Designing an antibody Fv against a Pseudomonas NIPSNAP family protein

The target is a NIPSNAP family protein from Pseudomonas, possibly just one domain of it: MITCHVKYIVDPFQLPAFEAYSRQWIGLVTRMGGQHHGYFLPAEGANNIAYCLFSFPSLAAYEQYRRQAETDPECIAAVATATEQRFILSYERSFLKPLLG

The starting design is an antibody Fv: VH: DVQLQESGPGLVKPSQSLSLTCSVTGYSITSGYVWSWIRQFPGNKLEWMGYISPRGKTSFNPSLKSRFSITRDTSKNQFFLKLNSVTTEDTATYYCTREELFNIAFAFWGQGTSVTVSS VL: DIQLTQTTSSLSASLGDRVTISCRASQDINGAVNWYQQKPDGTVKLLIYYASNLHSGVPSRFTASGSGRDYSLAISNLEQEDIATYFCQQYGRRSFTFGGGTKLEIK

This is the structural model for those sequences.
């Protein structure tokens, strides 16, 4: 089991657009065999940082998901919308070993 | 893997139009990336001019008057800059670039093409 | 528009030195700054994105830091190939502006 952690730097004036994107990706990751643990949006403190976490059985399964997403029409449309509206300013992806109890 | 190559005239007369082509290999210009034109004036000042998005939406530097357009030909995997009514102040080296996905940074640059506007 | 100032336009140093190049924004850009290297032949490469992240393939002797309005790029153990002009660039508010550049020469 491997967990993908993503830290987003978002445009704080476009948080509703980022939220819509996030809801879409919870469904997309799940449809492609991932377990999504959710998005975590700004609440107190910094107004421009968000996180998400989702898991796959292995890095190989994650890589297969990435290849599928590159040709999936819904994934392509979601990425193009985010790219064109620029509500994501930067992101950093890390792969972690989950310790869940 | 991605390579960008600018082409166009090196010399243009004032009041004419400047047309530049960026030829892209290694990735489709519709693959979720943003493609930009950046110019560098004599004296090294860099200026972002504008971009074209994966679905063909354009955005321009608000400091520039709308004397130019950015278009594309997806079948040739090329995008273009056309700058109308040029003056000697448009003399520069012109670069085409690609941003990283979700990291707004110009990660890939062409070699640049020098354009002189002179009578 | 957000203006970026690189107060040092030219810098001379010796091989093996450590140098620091400064960039100051006219307003808070909250880390939305990138750094580029332009070689004498005109070739441009991304070094650093979002204030401090090293771009893939860039040597670890390049580091960067900063917050708010003040940012810097540091180069340790200078090598001959580091002869270049270095630019900061901001993307904080729907515009992209560059610093004036800092030309690094090796004595």
């Amino acid at each position: 089991m491997i967990t993908c952690h993503v830290k987003y730097i978002v445009d704080p004036f476009q948080l509703p657009a980022f939220e819509a994107y996030s809801r879409q990706w919870i469904g997309l990751v799940t449809r492609m065999g991932g377990q999504h643990h959710g998005y975590f949006l700004p609440a107190e403190g910094a107004n421009n940082i968000a996180y998400c976490l989702f898991s796959f059985p292995s890095l190989a399964a994650y890589e297969q998901y990435r290849r599928q997403a590159e040709t999936d029409p819904e994934c392509i449309a979601a990425v193009a919308t985010a790219t064109e509206q620029r509500f994501i300013l930067s992101y950093e992806r890390s792969f972690l070993k989950p310790l869940l109890g | 893997d991605v390579q960008l190559q600018e082409s166009g005239p090196g010399l243009v007369k004032p009041s004419q139009s400047l047309s530049l082509t960026c030829s892209v290999t290694g990735y489709s210009i519709t693959s979720g990336y943003v493609w930009s034109w950046i110019r560098q004036f004599p004296g090294n000042k860099l200026e972002w001019m504008g971009y074209i998005s994966p679905r063909g939406k354009t955005s321009f530097n608000p400091s520039l008057k709308s004397r130019f357009s950015i278009t594309r030909d997806t079948s040739k995997n090329q995008f273009f800059l056309k700058l109308n009514s040029v003056t000697t102040e448009d003399t520069a080296t012109y670069y085409c670039t690609r941003e990283e996905l979700f990291n707004i940074a110009f990660a890939f640059w062409g070699q640049g093409t020098s354009v002189t506007v002179s009578s | 528009d957000i203006q970026l100032t690189q107060t040092t336009s030219s810098l001379s140093a010796s091989l093996g030195d450590r140098v620091t190049i400064s960039c100051r924004a006219s307003q808070d850009i909250n880390g939305a700054v990138n750094w580029y290297q332009q070689k004498p032949d005109g070739t441009v490469k991304l070094l650093i994105y979002y204030a401090s992240n090293l771009h893939s393939g860039v040597p670890s002797r390049f580091t960067a830091s900063g917050s708010g309005r003040d940012y810097s790029l540091a180069i340790s153990n200078l090598e001959q190939e580091d002869i270049a002009t270095y630019f900061c660039q901001q993307y904080g508010r729907r515009s992209f502006t560059f610093g004036g550049g800092t030309k690094l020469e090796i004595k």

All structures here are models, and every rise or fall in binding is computed, with no experiment to confirm it. Binder residues carry HC for heavy chain or LC for light chain, numbered sequentially along each chain. Residues without a prefix belong to the target.

The starting Fv sits across a target helix, the loop bearing Arg86, and the strand that follows. CDR-H1 and CDR-H2 meet the helix around Thr83 and Glu84. CDR-H3 reaches between helix and strand, making backbone hydrogen bonds with Leu89 and Ser90, while the light chain touches Ile9, Phe13 and the strand. Each round makes its swaps in the best design so far, called the reference, and is judged against it.

Round 1. CDR-L3 receives tyrosine in place of LC Gly92 and asparagine in place of LC Arg93. The glycine has no steady contact, and the arginine rests against Phe13. Computed binding goes down. The tyrosine only grazes Pro12, Asn47 and Asn48, and the asparagine finds no lasting partner. The pair seems to give up useful packing for little return.

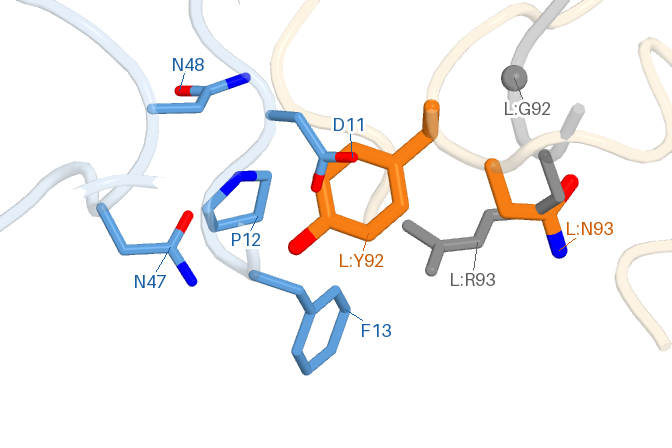
Tyrosine at LC 92 and asparagine at LC 93 near Pro12, Phe13, Asn47 and Asn48, with old side chains gray, new ones orange and target residues blue. Only one of the repeated predictions is pictured each time, with dashes for its possible hydrogen bonds; a bond that most other predictions lack is treated as absent in the text.

Round 2. We put aspartate in place of HC Glu99, the CDR-H3 residue that forms a salt bridge with Arg86. Computed binding falls sharply, and the model cannot place the variant reliably. Aspartate keeps the charge but is one methylene shorter, so reach probably matters.

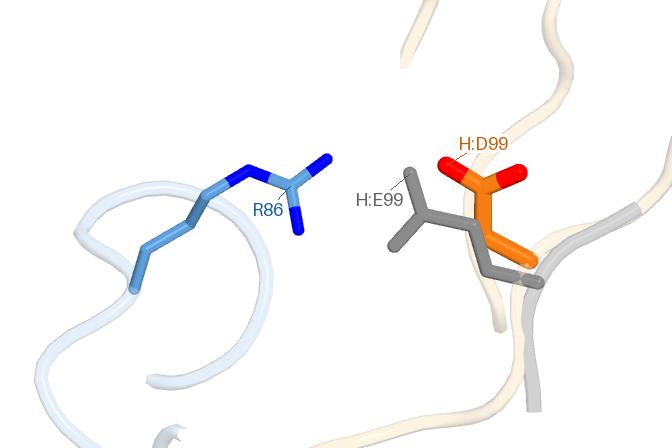
Aspartate at HC 99 with Arg86, the variant laid onto the earlier design's pose.

Round 3. Next comes serine in place of HC Tyr51, which packs against Arg86 from CDR-H2. The result is a drop in computed binding. Serine hardly reaches Arg86, and HC Leu101 loses Val79. A broad ring likely supports the long arginine side chain as a small hydroxyl group cannot.

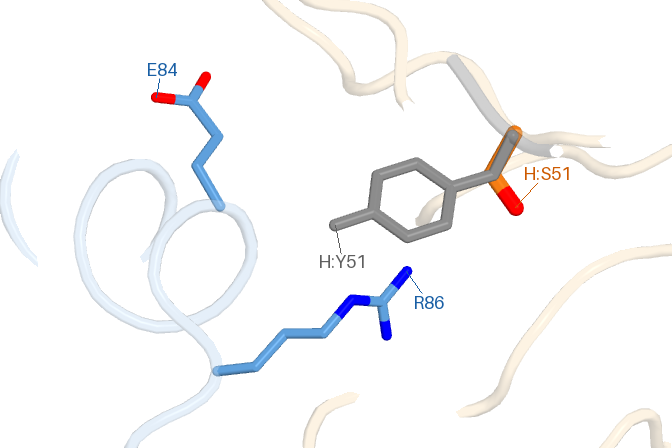
Serine at HC 51, with Glu84 and Arg86.

Round 4. The swap is tyrosine in place of HC Arg55 in CDR-H2. The arginine lies against Ala80 and Glu84, hydrogen-bonds to Thr81 and forms a salt bridge with Glu84. Down goes computed binding, by a wide margin, and no trustworthy pose emerges. In this setting, the ring apparently cannot make up for the lost charge pair.

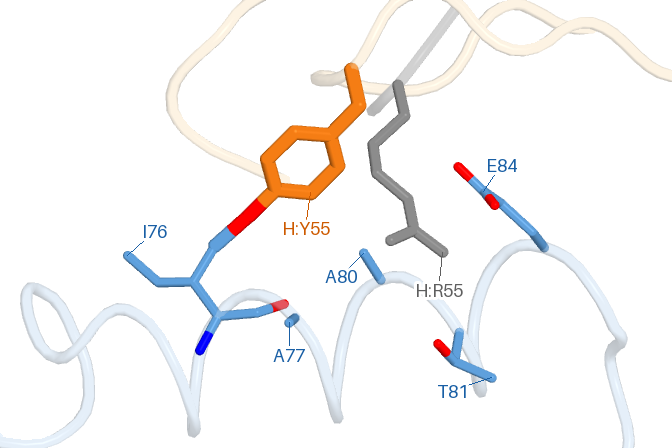
Tyrosine at HC 55, with Ala80, Thr81 and Glu84.

Round 5. Here we have leucine in place of HC Asn103, a CDR-H3 residue that hydrogen-bonds to Ser90 and the backbone of Tyr91. Computed binding stays about level, and the reference stands. Leucine packs against Tyr91, while HC Ile104 loses its backbone bond to Leu89. Nonpolar contact seems roughly to repay the missing hydrogen bonds.

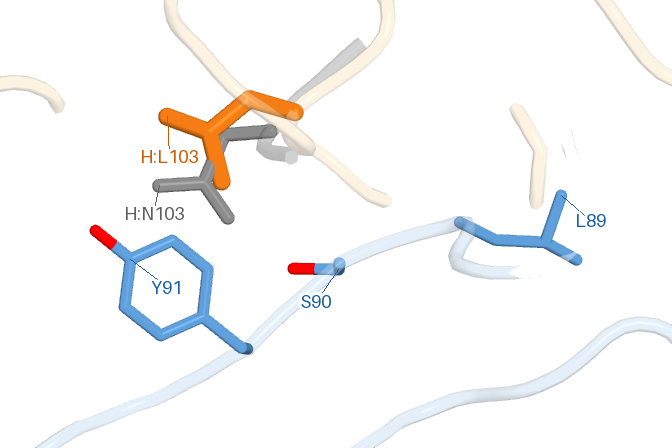
Leucine at HC 103 beside Leu89, Ser90 and Tyr91.

Round 6. Now arginine goes in place of HC Asn103, with the same bonds to Ser90 and Tyr91 at stake. Computed binding goes up, and this design becomes the reference. Arginine keeps the bond to the Tyr91 backbone, packs against that residue and adds a salt bridge with Glu92. LC Tyr49 also bonds to Glu92, although the backbone bond from HC Ile104 to Leu89 is lost. A long chain with a polar tip plausibly combines what leucine and asparagine each offer.

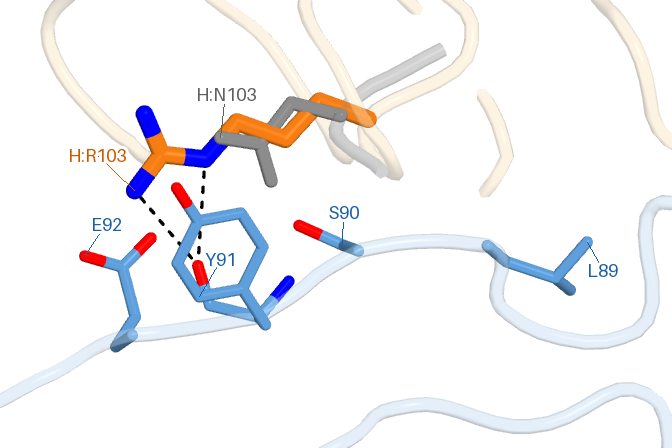
Arginine at HC 103, with Ser90, Tyr91 and Glu92.

Round 7. One position along, we try arginine in place of HC Ile104, which packs against Arg86 and Leu89. There is no clear change in computed binding, so isoleucine stays. The arginine bonds to the Thr83 backbone but brings its positive charge close to Arg86. CDR-H1 gains contact with Glu70 as CDR-H2 loses some with Glu84 and Arg86, and these effects may cancel.

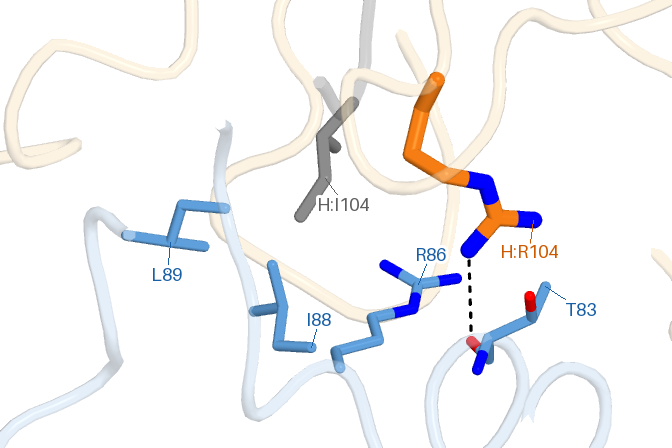
Arginine at HC 104, with Thr83, Arg86 and Leu89.

Round 8. The light chain takes aspartate in place of LC Tyr50 and tyrosine in place of LC Phe96. The first old residue, in CDR-L2, lies against Ile9 and Ser90; the second, in CDR-L3, against Arg86. Computed binding goes down steeply. Aspartate bonds to Ser90 and the new tyrosine to Arg86, but the packing on Ile9 disappears, as does the salt bridge from HC Arg103 to Glu92. The added hydrogen bonds seem a poor trade, though neither swap can be blamed alone.

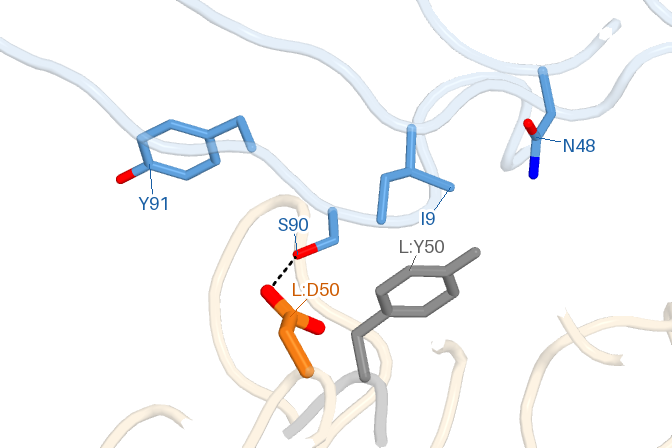
Aspartate at LC 50, with Ile9, Asn48 and Ser90.

Round 9. We place leucine at HC Gly32 in CDR-H1 and phenylalanine at LC Ala32 in CDR-L1. The glycine only brushes Val79 and Thr83, and the alanine has no steady partner. Up goes computed binding, and both swaps enter the reference. Leucine packs against Glu70, Ile76 and Val79, and phenylalanine against Ile9 and Leu89, while HC Phe102 gains Tyr21. Covering two largely hydrophobic patches is the likely benefit, but we cannot divide the credit.

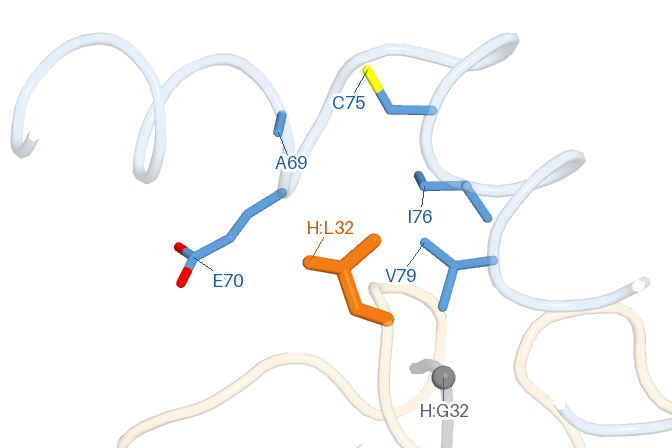
Leucine at HC 32, with Glu70, Ile76 and Val79.

Round 10. This variant has methionine in place of HC Arg55 and serine in place of LC Arg93. In the current reference, the first arginine touches Ala80 and pairs with Glu84, and the second pairs with Asp11. Computed binding declines. Methionine only skims Ile76 and Ala80, and serine holds no contact. HC Lys57 takes over the salt bridge to Glu84, apparently too little to replace what both arginines supply.

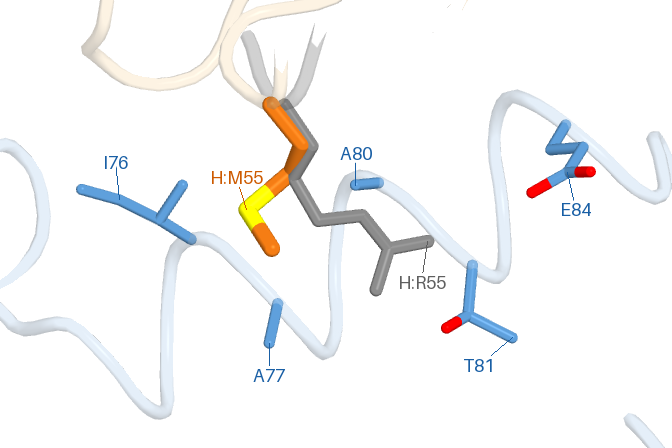
Methionine at HC 55, with Ile76, Ala80 and Glu84.

Round 11. We combine valine in place of HC Leu32 with tyrosine in place of HC Arg55. The leucine covers Glu70, Ile76 and Val79; the arginine meets Ala80 and Glu84. Computed binding rises, giving a new reference. Valine packs against Ile76, Val79 and Ala80, and its backbone bonds to Thr83. Tyrosine lies along Ala80, Thr81 and Glu84, hydrogen-bonding to Thr81 and, through backbone, to Glu84. CDR-H1 gives up contacts with Glu70, and HC Tyr51 engages Arg86. The same tyrosine fares badly in round 4, so its value appears to depend on context, perhaps on how valine seats the loops against the helix.

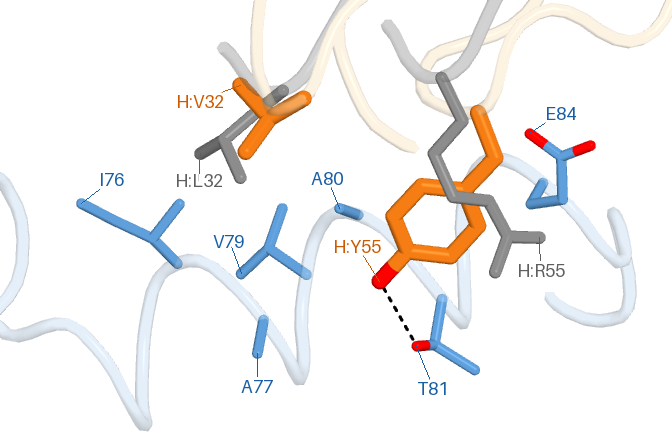
Valine at HC 32 and tyrosine at HC 55 with Ile76, Val79, Ala80, Thr81 and Glu84, the old binder laid onto the new pose.

Round 12. Consider glutamate in place of HC Tyr51, which now both packs against Arg86 and hydrogen-bonds to it. Computed binding plunges, leaving the pose uncertain. An acid might seem a natural partner for arginine, but HC Glu99 already fills that role. As in round 3, the ring is probably what is missed.

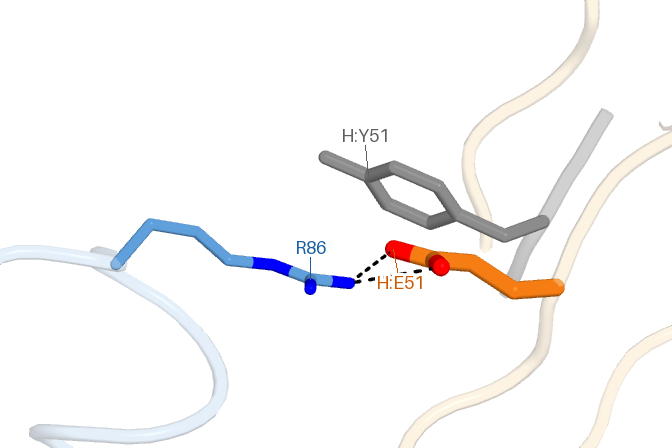
Glutamate at HC 51, with Arg86.

Round 13. We test threonine in place of HC Val32, which sits against Ile76, Val79 and Ala80. A large fall in computed binding follows. Threonine keeps the first two contacts and the backbone bond to Thr83 but loses Ala80, and HC Tyr51 no longer bonds to Arg86. The two side chains are similar in shape, so the cost may come from putting a hydroxyl on a nonpolar patch.

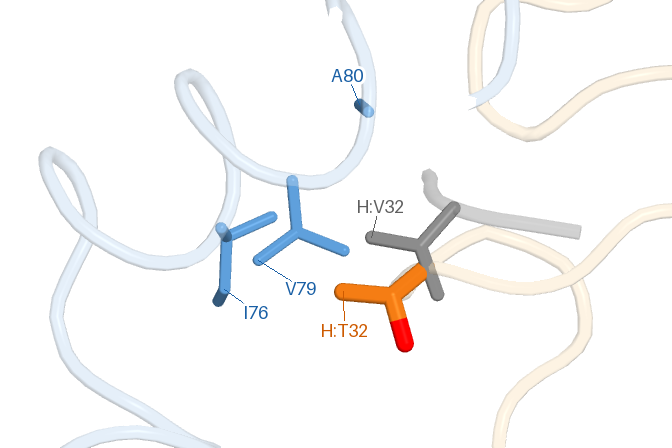
Threonine at HC 32 beside Ile76, Val79 and Ala80.

Round 14. Also in CDR-H1, aspartate goes in place of HC Tyr33, which has only a glancing contact with Thr83. Computed binding goes far down, with no dependable pose. Target contacts do not explain this; the tyrosine may support the loop's own shape.

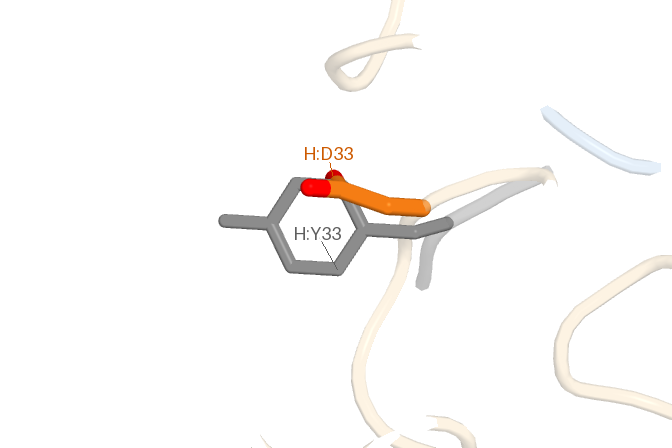
Aspartate at HC 33, the variant laid onto the earlier design's pose, with no target residue close enough to draw.

Round 15. We restore asparagine in place of HC Arg103, which at this stage packs against Tyr91 and bonds to its backbone. Computed binding drops heavily, and the model settles on no clear arrangement. Although the starting design accommodates asparagine, the present interface seems to rely on the longer side chain.

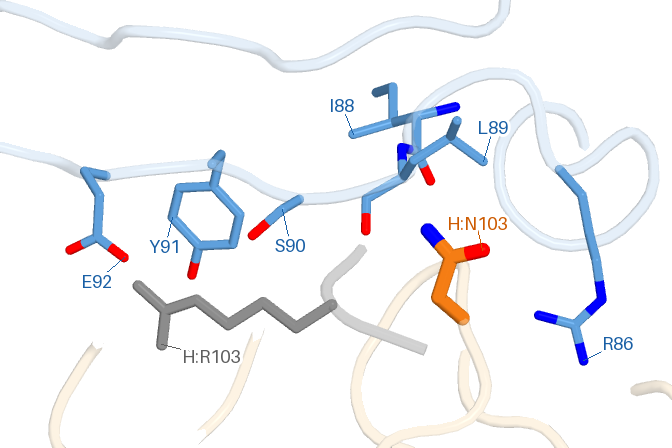
Asparagine at HC 103 with Ser90, Tyr91 and Glu92, the variant laid onto the earlier design's pose.

Round 16. The swaps are arginine in place of HC Val32 and glutamine in place of HC Arg103, whose main partners are the Ile76 patch and Tyr91 respectively. Computed binding ends up much lower. The new arginine reaches Glu70 and the Ala69 backbone but leaves Ile76 and Ala80. Glutamine retains the Tyr91 contacts and bonds to Ser90. Lost helix packing is a plausible cause, though the swaps are not tested separately.

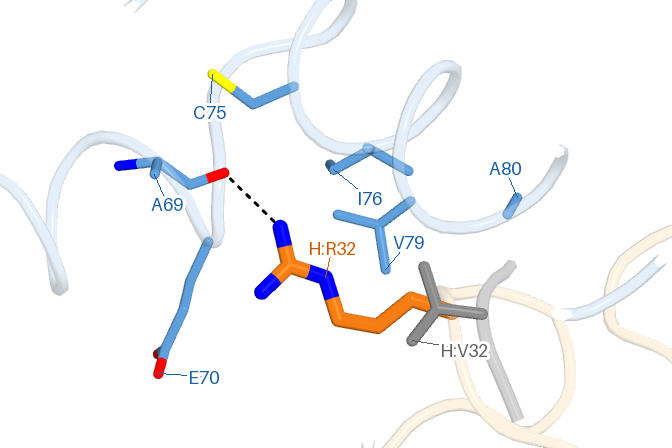
Arginine at HC 32, with Ala69, Glu70, Ile76 and Val79.

Round 17. We introduce tyrosine in place of HC Phe102 and isoleucine in place of LC Tyr50. The phenylalanine nestles among Tyr21, Val79, Ala82, Ile88 and Tyr91, and the old tyrosine covers Ile9 and Ser90. Computed binding goes down markedly, and the pose is unreliable. A hydroxyl may fit poorly in that hydrophobic pocket, or isoleucine may not replace a flat ring, or both.

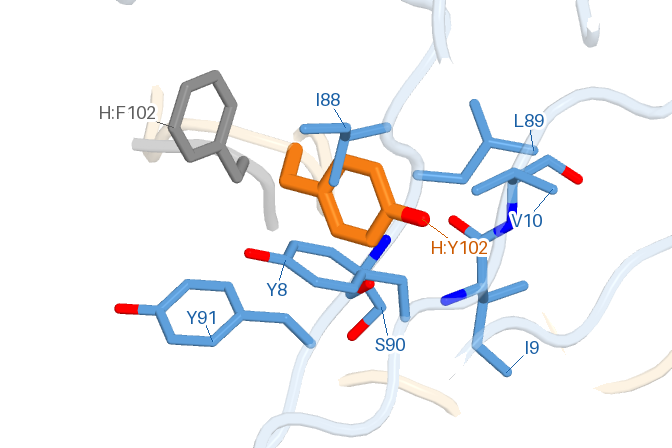
Tyrosine at HC 102 with Ile88, Ser90 and Tyr91, the variant laid onto the earlier design's pose.

Round 18. Asparagine in place of HC Arg103 is paired with tyrosine in place of LC Asn53 in CDR-L2. The old residues touch Tyr91 and Glu92 respectively. The outcome is a steep loss of computed binding, with no convincing pose. The heavy-chain swap does as much alone in round 15, so we learn only that the tyrosine does not rescue it.

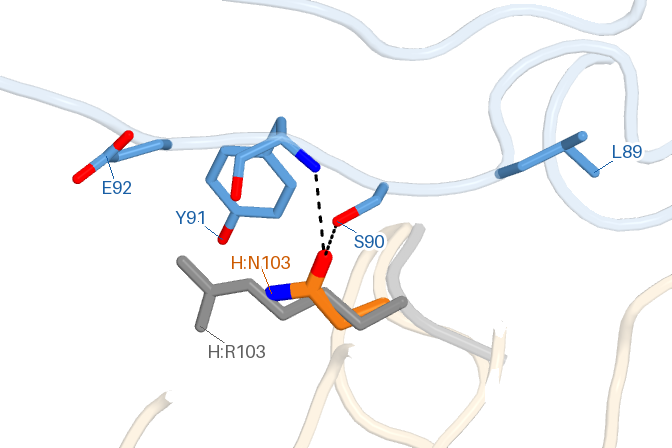
Asparagine at HC 103, with Leu89, Ser90, Tyr91 and Glu92.

The best design overall comes from round 11 and carries HC Val32, HC Tyr55, HC Arg103 and LC Phe32. Its predicted binding is far above that of the start, and its interface is modelled with confidence: VH: DVQLQESGPGLVKPSQSLSLTCSVTGYSITSVYVWSWIRQFPGNKLEWMGYISPYGKTSFNPSLKSRFSITRDTSKNQFFLKLNSVTTEDTATYYCTREELFRIAFAFWGQGTSVTVSS VL: DIQLTQTTSSLSASLGDRVTISCRASQDINGFVNWYQQKPDGTVKLLIYYASNLHSGVPSRFTASGSGRDYSLAISNLEQEDIATYFCQQYGRRSFTFGGGTKLEIK

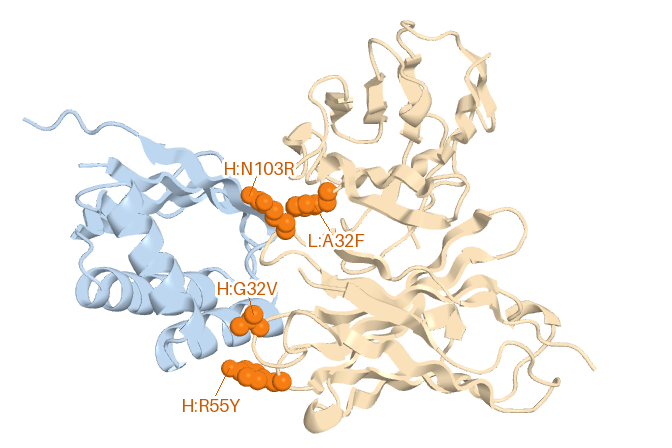
The whole final complex, target pale blue and binder pale orange, with side chains that differ from the start as orange spheres.

What does this target want? On the helix, the predictions favor a compact nonpolar side chain at HC 32 against Ile76, Val79 and Ala80, together with tyrosine at HC 55. Without that context, arginine is preferred at HC 55. Around Arg86 they favor the reach of glutamate at HC 99 and an aromatic ring at HC 51. Along the strand they favor arginine at HC 103 against Tyr91, and keeping HC Phe102 in its pocket and aromatic rings at LC 32 and LC 50 over Ile9, though the evidence for those three rings comes from paired swaps.

The predictions argue against polar side chains at HC 32, shortening HC Glu99 or HC Arg103, and trading the rings at HC 33 or HC 51 for acids. In these models, an extra hydrogen bond seldom pays for lost packing.